Variants of a minibinder against a Poribacteria protein

The target is the gamma-butyrobetaine hydroxylase-like N-terminal domain-containing protein from Poribacteria bacterium.

Target sequence: MNEYQPVEIRRLSNSLFIQWKDGIESECTYRILRQNCPCARCDALRIEKNPLQILPSEEYWEELQIVNIQKVGKYAIRIQWSDGHKTGIYTYDFLRELIEL

Starting minibinder sequence: SNNPNGSGGYAGPAVFREILEEEYRELVEFLIRRGDASRRNIRRDFRRYLMKLKDVFRDDPDLLRVVEDIARKYGVRL

Structure prediction before any mutation:
């Protein structure tokens, strides 16, 4: 397990910005964060989805926002989404690996 | 919003417990809607989730206790 630690987490208009202790900066869109939510329901849905399933509209993704973030222990944050989804616990290692290039 | 670390601050053990309780309810509801809500399926999927959290918080005895208490409450062996 990598032990990446953020020094700053900021919500931008459509993305989450993270400055890491090692000096790297990353930015992950809310769309990518939400599509990869690690909660039990989202994980179960991902396992059983067929690759041809219909995706939400672009308007859904453009309007999606983070309404709250809380630290959970030393290694994770909880994210609450504007669509009502609120049980996702994202580890810092997971967030670091989820960087959009 | 420009609030670093979010407006909610820190989730202590009590809030963490409520998150895991909500997670269980959401998983059960999801499986019911799919016609898959056997006790076996619920326990299997919730165990998979709790095992990840046990690993993540292995050096945090207060949060580990919450994971273990929740597992015991819902009949999940970790």
């Amino acid at each position: 397990m990598n032990e990446y630690q953020p020094v700053e987490i900021r919500r931008l208009s459509n993305s989450l910005f993270i400055q890491w202790k090692d000096g790297i900066e990353s930015e992950c869109t809310y769309r990518i964060l939400r599509q990869n939510c690690p909660c039990a329901r989202c994980d179960a849905l991902r396992i059983e989805k067929n690759p041809l399933q219909i995706l939400p509209s672009e308007e859904y993704w453009e309007e999606l926002q983070i309404v709250n973030i809380q630290k959970v222990g030393k290694y994770a944050i909880r994210i609450q989404w504007s669509d009502g989804h609120k049980t996702g616990i994202y580890t810092y290692d997971f967030l670091r690996e989820l960087i959009e290039l | 919003s420009n609030n670093p670390n979010g407006s909610g601050g820190y989730a202590g053990p009590a809030v963490f417990r409520e998150i895991l309780e909500e997670e269980y309810r959401e998983l059960v509801e999801f499986l019911i809607r799919r016609g898959d809500a056997s006790r076996r399926n619920i326990r299997r999927d919730f165990r998979r989730y709790l095992m990840k959290l046990k690993d993540v918080f292995r050096d945090d005895p207060d949060l580990l206790r919450v994971v273990e208490d929740i597992a015991r409450k819902y009949g999940v062996r970790l």

All structures and binding outcomes here are computed predictions, and none has been measured in an experiment.

The first mutant of the binder, p.Val56Ala/p.Leu63Tyr, is predicted to improve binding. In helix 3, Leu63 rests against the target's Val72. Tyrosine keeps that contact, reaches target Gly73 and hydrogen bonds to its backbone. In helix 2, alanine only grazes the target's Thr91, where valine sat closely. Nearby, binder Asp60 settles against target Lys74 and Tyr75 and bonds to the Lys74 backbone, while binder Asp59 loses its hydrogen bond to Tyr75. A better fit around this target loop may explain the gain, though neither edit can be credited alone. This mutant becomes the parent, the best design so far, on which further edits are made.

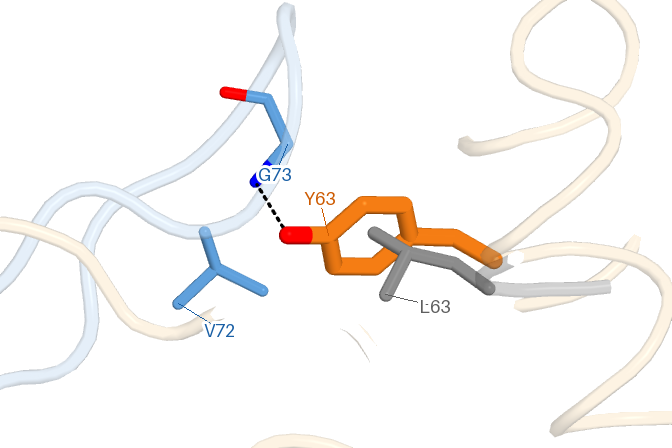
Binder edit p.Leu63Tyr, with the old side chain in gray, the new one in orange, and target Val72 and Gly73 in blue. These views use one predicted model apiece and draw its polar contacts as dashes; a bond that most other predictions lack is treated as absent in the text.

Predicted binding is about the same with p.Glu22Asp/p.Tyr63Phe. Shortening the acid in helix 1 costs its salt bridge to target Lys86. Phenylalanine still lies against target Val72 and Gly73 but has no hydroxyl to bond with, and binder Ala11 now makes a backbone hydrogen bond to Gly73. The lost bonds seem either dispensable or compensated. The parent is kept.

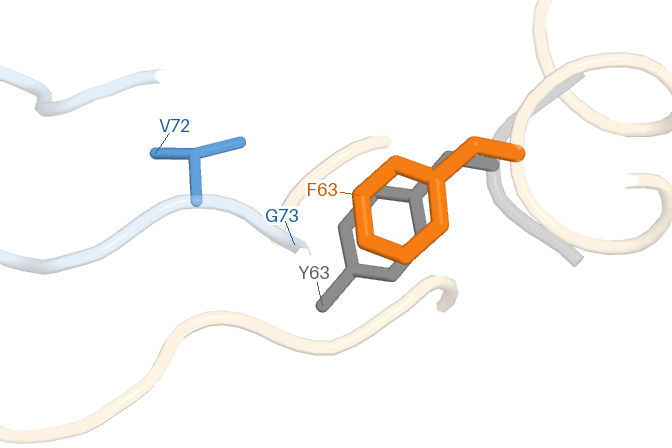
Binder edit p.Tyr63Phe beside target Val72 and Gly73.

Mutant p.Ile19Asp/p.Phe57Met is expected to be a much weaker binder and is dropped. In helix 1, Ile19 fits against the target's Arg78, Thr87 and Ile89. Aspartate forms a salt bridge with Arg78 but lets go of the others. In helix 2, methionine only brushes target Val72, which Phe57 covered. Both edits reduce nonpolar contact with the target's strands, a loss the new charge pair apparently cannot repay.

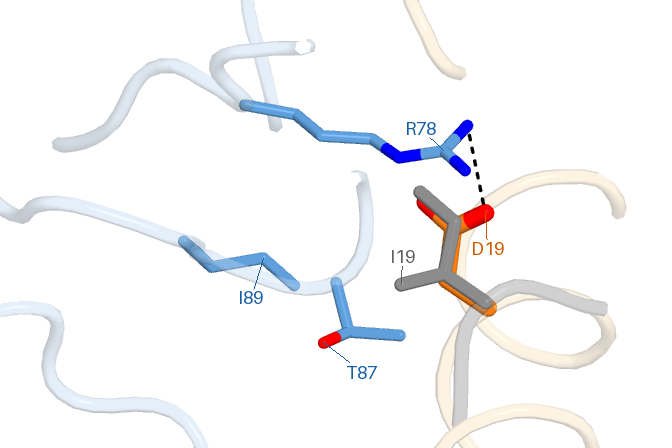
Binder edit p.Ile19Asp with target Arg78, Thr87 and Ile89.

The pair p.Phe30Gln/p.Arg44Lys makes little difference to predicted binding, so the parent stays. Like the phenylalanine it replaces in helix 1, Gln30 lies along target Arg41 and Leu45, and it adds a hydrogen bond to the Arg41 backbone. In helix 2, lysine gives up only a faint contact with target Glu48. An aromatic ring does not appear essential at position 30.

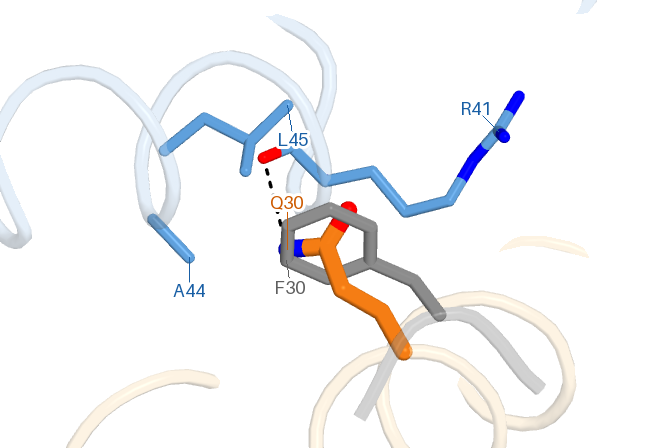
Binder edit p.Phe30Gln with target Arg41, Ala44 and Leu45.

With p.Ile19Gln/p.Arg58Glu, the design is expected to bind about as well as the parent, which is retained. Gln19 stays against target Arg78 and hydrogen bonds to target Gln70, while the binder's loop residue Glu58 bonds to the backbone of target Met1. Isoleucine can therefore be replaced at position 19, at least in this combination. The earlier loss may owe more to aspartate's charge or short reach, or to removing Phe57.

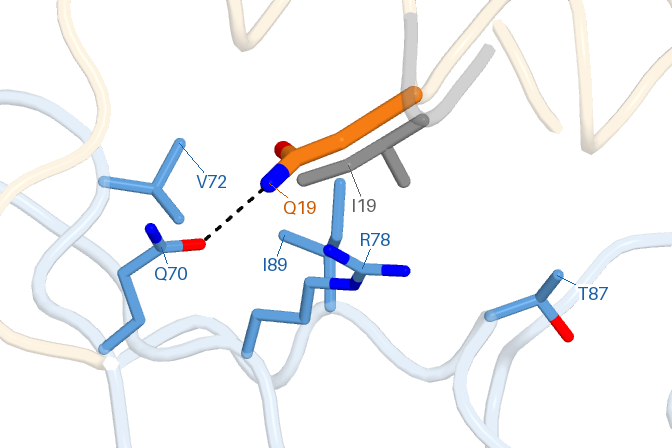
Binder edit p.Ile19Gln among target Gln70, Val72, Arg78, Thr87 and Ile89.

No real change in binding is predicted for p.Gly8Thr/p.Arg48Phe, and neither edit is kept. Position 8, in the binder's N-terminal loop, makes only glancing contact either way. In helix 2, Arg48 forms a salt bridge with target Asp43 and leans on target Ile47, whereas phenylalanine simply rests against Asp43. New contacts elsewhere, including binder Leu53 against target Ile89, may offset the lost bridge.

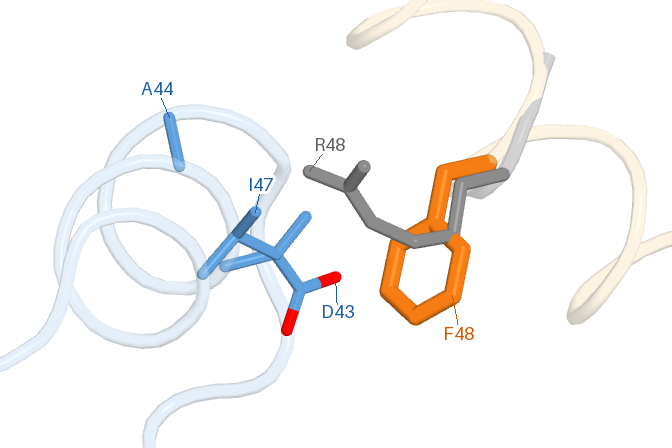
Binder edit p.Arg48Phe with target Asp43, Ala44 and Ile47.

Mutant p.Pro4Ala/p.Glu23Lys is predicted to impair binding severely and is discarded. Loop position 4 hardly meets the target in either form. Glu23, in helix 1, sits against target Cys39 and Thr87 and hydrogen bonds to Thr87 and to the backbone of Ala40. Lysine occupies the same site and bonds to the Thr87 backbone, but loses the bond to Ala40. Salt bridges from binder Glu26 to target Arg41 and from binder Arg48 to target Asp43 also disappear. Ala40 begins a target helix, where exposed backbone NH groups generally favor an acceptor over a positive charge. That makes lysine the likelier cause, although it is not tested alone.

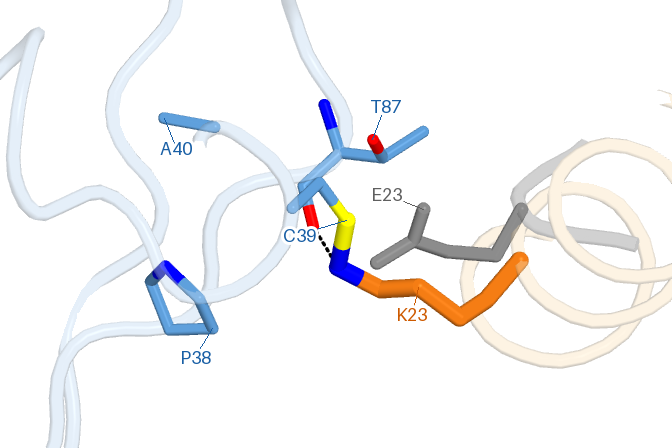
Binder edit p.Glu23Lys with target Pro38, Cys39, Ala40 and Thr87.

The edits p.Gly8His/p.Tyr63Met are expected to give a weaker binder, so the parent stands. His8 finds no lasting contact. Met63 still touches target Val72 and Gly73 but lacks tyrosine's hydrogen bond, and binder Asp60 loses its hold on target Lys74. Phenylalanine also lacked that bond and was tolerated, so the ring may matter more than the hydroxyl. A cost from histidine cannot be excluded.

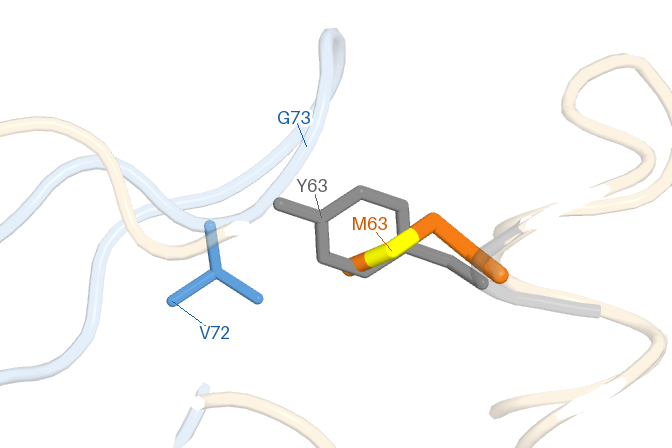
Binder edit p.Tyr63Met beside target Val72 and Gly73.

Mutant p.Leu20Met/p.Glu23Gln is roughly level with the parent in predicted binding and is not adopted. In helix 1, Met20 loses leucine's light touch on target Ile89. Gln23 remains against target Cys39 and Thr87 and bonds to the backbones of Ala40 and Thr87. Binder Glu26 trades its salt bridge with target Arg41 for a hydrogen bond to Thr87. This suggests that position 23 needs a hydrogen bond acceptor more than a negative charge.

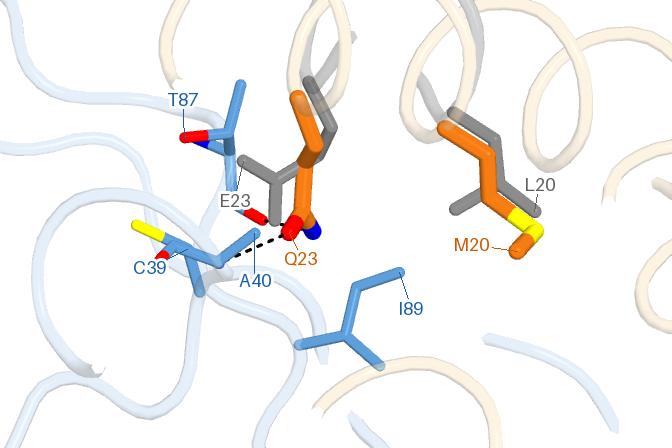
Binder edits p.Leu20Met/p.Glu23Gln with target Cys39, Ala40, Thr87 and Ile89.

For p.Gly8Tyr/p.Val15Ala, binding is expected to be essentially unchanged, and the parent remains. Tyr8 reaches target Ile9 and Ile69 and hydrogen bonds to the Ile9 backbone. In helix 1, Ala15 loses valine's marginal contact with target Gln70. The contacts do not explain why the added interactions bring no gain.

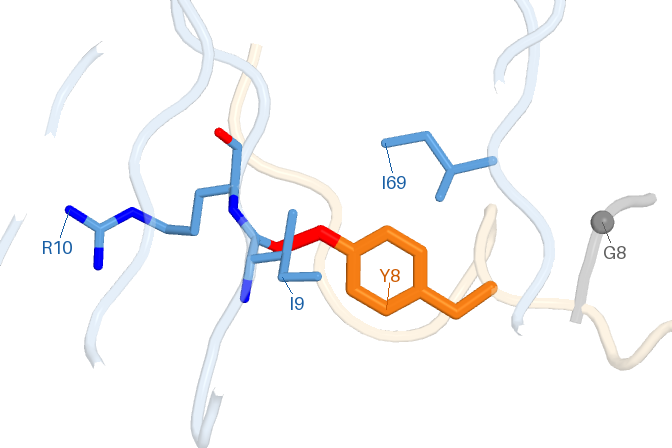
Binder edit p.Gly8Tyr with target Ile9, Arg10 and Ile69, the old binder overlaid on the new pose.

Introducing p.Asn5Trp/p.Arg58Trp leaves predicted binding about where it was, and both edits are set aside. Asn5 has no stable partner, whereas Trp5 spreads over target Pro6, Glu8, Ile9, Lys71, Ile77 and Tyr92. Trp58 rests on target Met1. Perhaps the cost of ordering a flexible binder loop cancels the benefit of covering more surface.

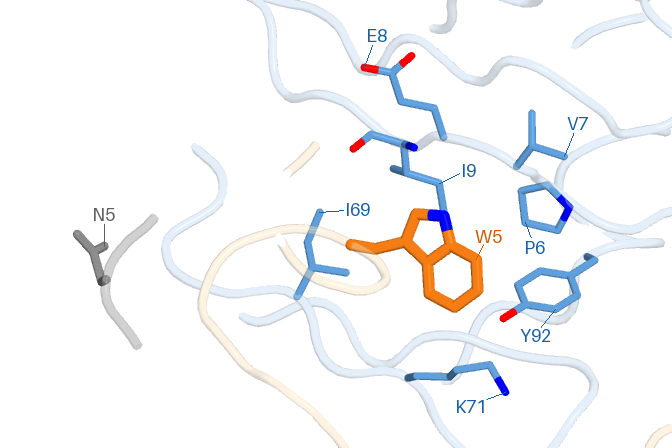
Binder edit p.Asn5Trp with target Pro6, Glu8, Ile9, Lys71 and Tyr92, the old binder overlaid on the new pose.

Mutant p.Glu23Gln/p.Tyr49Ala is expected to be a stronger binder. Gln23 again bonds to the backbones of target Ala40 and Thr87, and binder Glu26 again exchanges its salt bridge for a bond to Thr87. In helix 2, the bulky Tyr49 lay against target Cys39 and Ala40. Alanine keeps the Ala40 contact, and binder Phe46 now reaches that residue too. Since p.Glu23Gln was neutral alongside p.Leu20Met, the smaller residue at 49 may be allowing a closer fit, alone or together with glutamine. Both edits pass into the new parent.

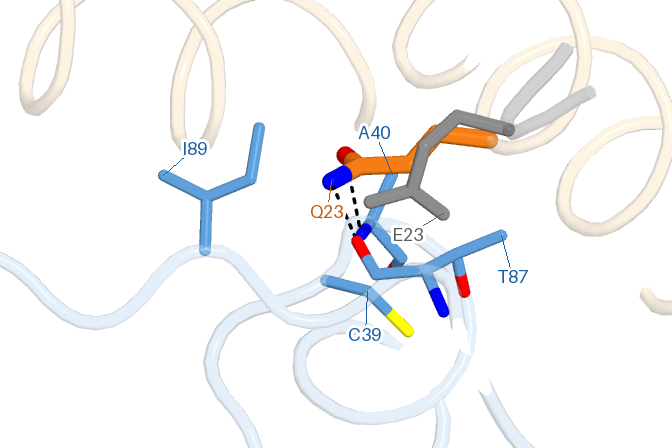
Binder edit p.Glu23Gln with target Cys39, Ala40, Thr87 and Ile89.

Against this parent, p.Leu53Phe/p.Asp59Met is predicted to be neutral for binding and is not kept. In helix 2, Phe53 retains leucine's contact with target Ile89 and adds Thr91. Met59 lies on target Tyr75 as aspartate did. Binder Asp55 comes close to target Asp93, and their repulsion may offset the extra packing.

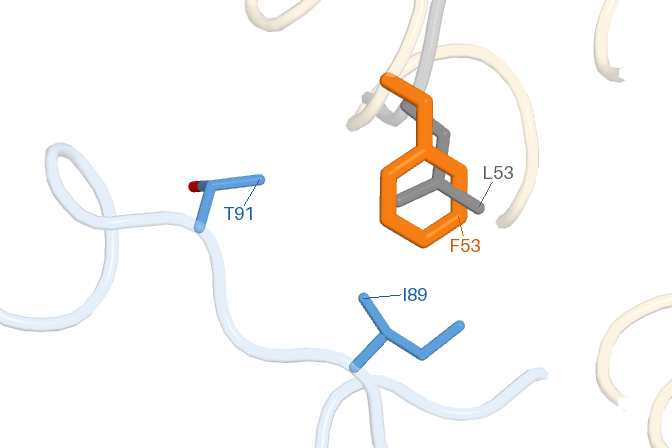
Binder edit p.Leu53Phe beside target Ile89 and Thr91.

The loop edits p.Ser7Asn/p.Gly9Leu have little expected effect on binding, leaving the parent in place. Position 7 only skims the target before and after. Position 9 keeps its main-chain hydrogen bond to the backbone of target Lys71, an interaction that needs no particular side chain, which probably explains the tolerance.

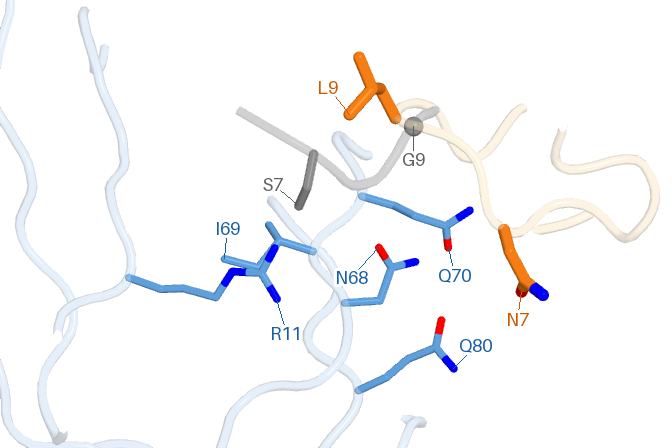
Binder edits p.Ser7Asn/p.Gly9Leu with target Arg11, Asn68, Ile69, Gln70 and Gln80.

With p.Leu20Lys/p.Ala49Gly, binding is predicted to be greatly impaired, and the mutant is rejected. Lys20, like leucine, only grazes target Ile89, while Gly49 loses alanine's contact with target Ala40. Binder Lys52 also loses its salt bridge to target Asp43, and binder Leu53 leaves Ile89. Glycine may loosen helix 2, and lysine may put a charge where the binder needs a nonpolar residue. The two effects cannot be separated here.

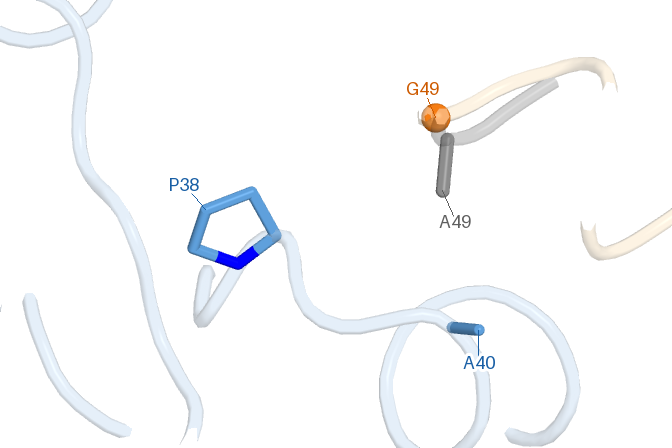
Binder edit p.Ala49Gly beside target Pro38 and Ala40.

Mutant p.Glu22Asp/p.Asp55Pro is expected to bind much like the parent and does not replace it. Asp22 draws back from target Thr87. Near the end of helix 2, Pro55 gains a hydrogen bond through its backbone to target Asn2, which aspartate scarcely reached. Contacts around target Lys74 and Tyr75 rearrange, with gains and losses that seem to balance.

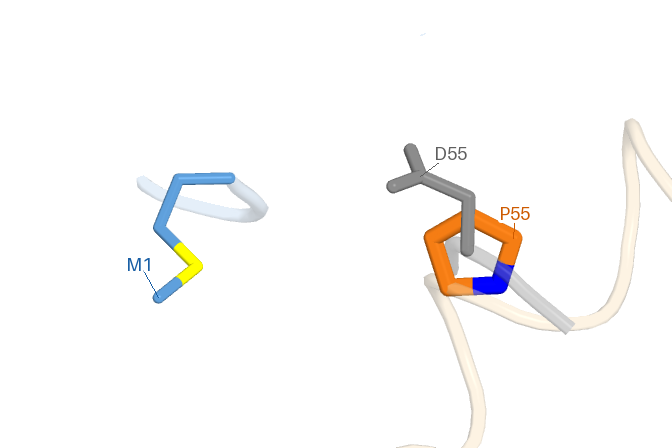
Binder edit p.Asp55Pro beside target Met1.

The best design overall carries p.Glu23Gln/p.Tyr49Ala/p.Val56Ala/p.Leu63Tyr and is expected to be a much stronger binder than the start, with a confidently predicted interface.

Final sequence: SNNPNGSGGYAGPAVFREILEEQYRELVEFLIRRGDASRRNIRRDFRRALMKLKDAFRDDPDYLRVVEDIARKYGVRL

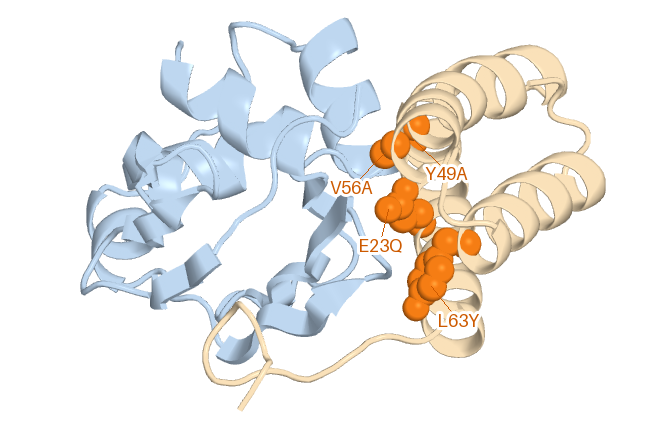
The whole final complex, with the target in pale blue, the binder in pale orange, and side chains that differ from the start as orange spheres.

The predictions favor a binder that covers the target's strands with nonpolar side chains. Binder Phe16, Ile19, Leu53 and Phe57 provide this cover around target Val72 and Ile89, with glutamine tolerated at 19. An aromatic residue at binder position 63 suits target Val72 and Gly73, and is accompanied in the best design by a small alanine at 56. Alongside, binder Gly9 and Ala11 pair with the backbone of target Lys71, and binder Asp60 bonds to that of target Lys74.

Where the target's helix begins at Ala40, the predictions favor an acceptor, glutamine or glutamate, at binder position 23, with the best result coming from glutamine paired with alanine at 49. Binder Arg48 and Lys52 meet target Asp43, and binder Arg34 and Arg44 meet target Glu48, though individual salt bridges can be expendable.

The edits to avoid, each seen only in a pair, are lysine at binder position 20 or 23, aspartate at 19, glycine at 49, and methionine in place of the rings at 57 and 63. Large side chains in the binder's N-terminal loop can add contact, but they bring no predicted gain in binding.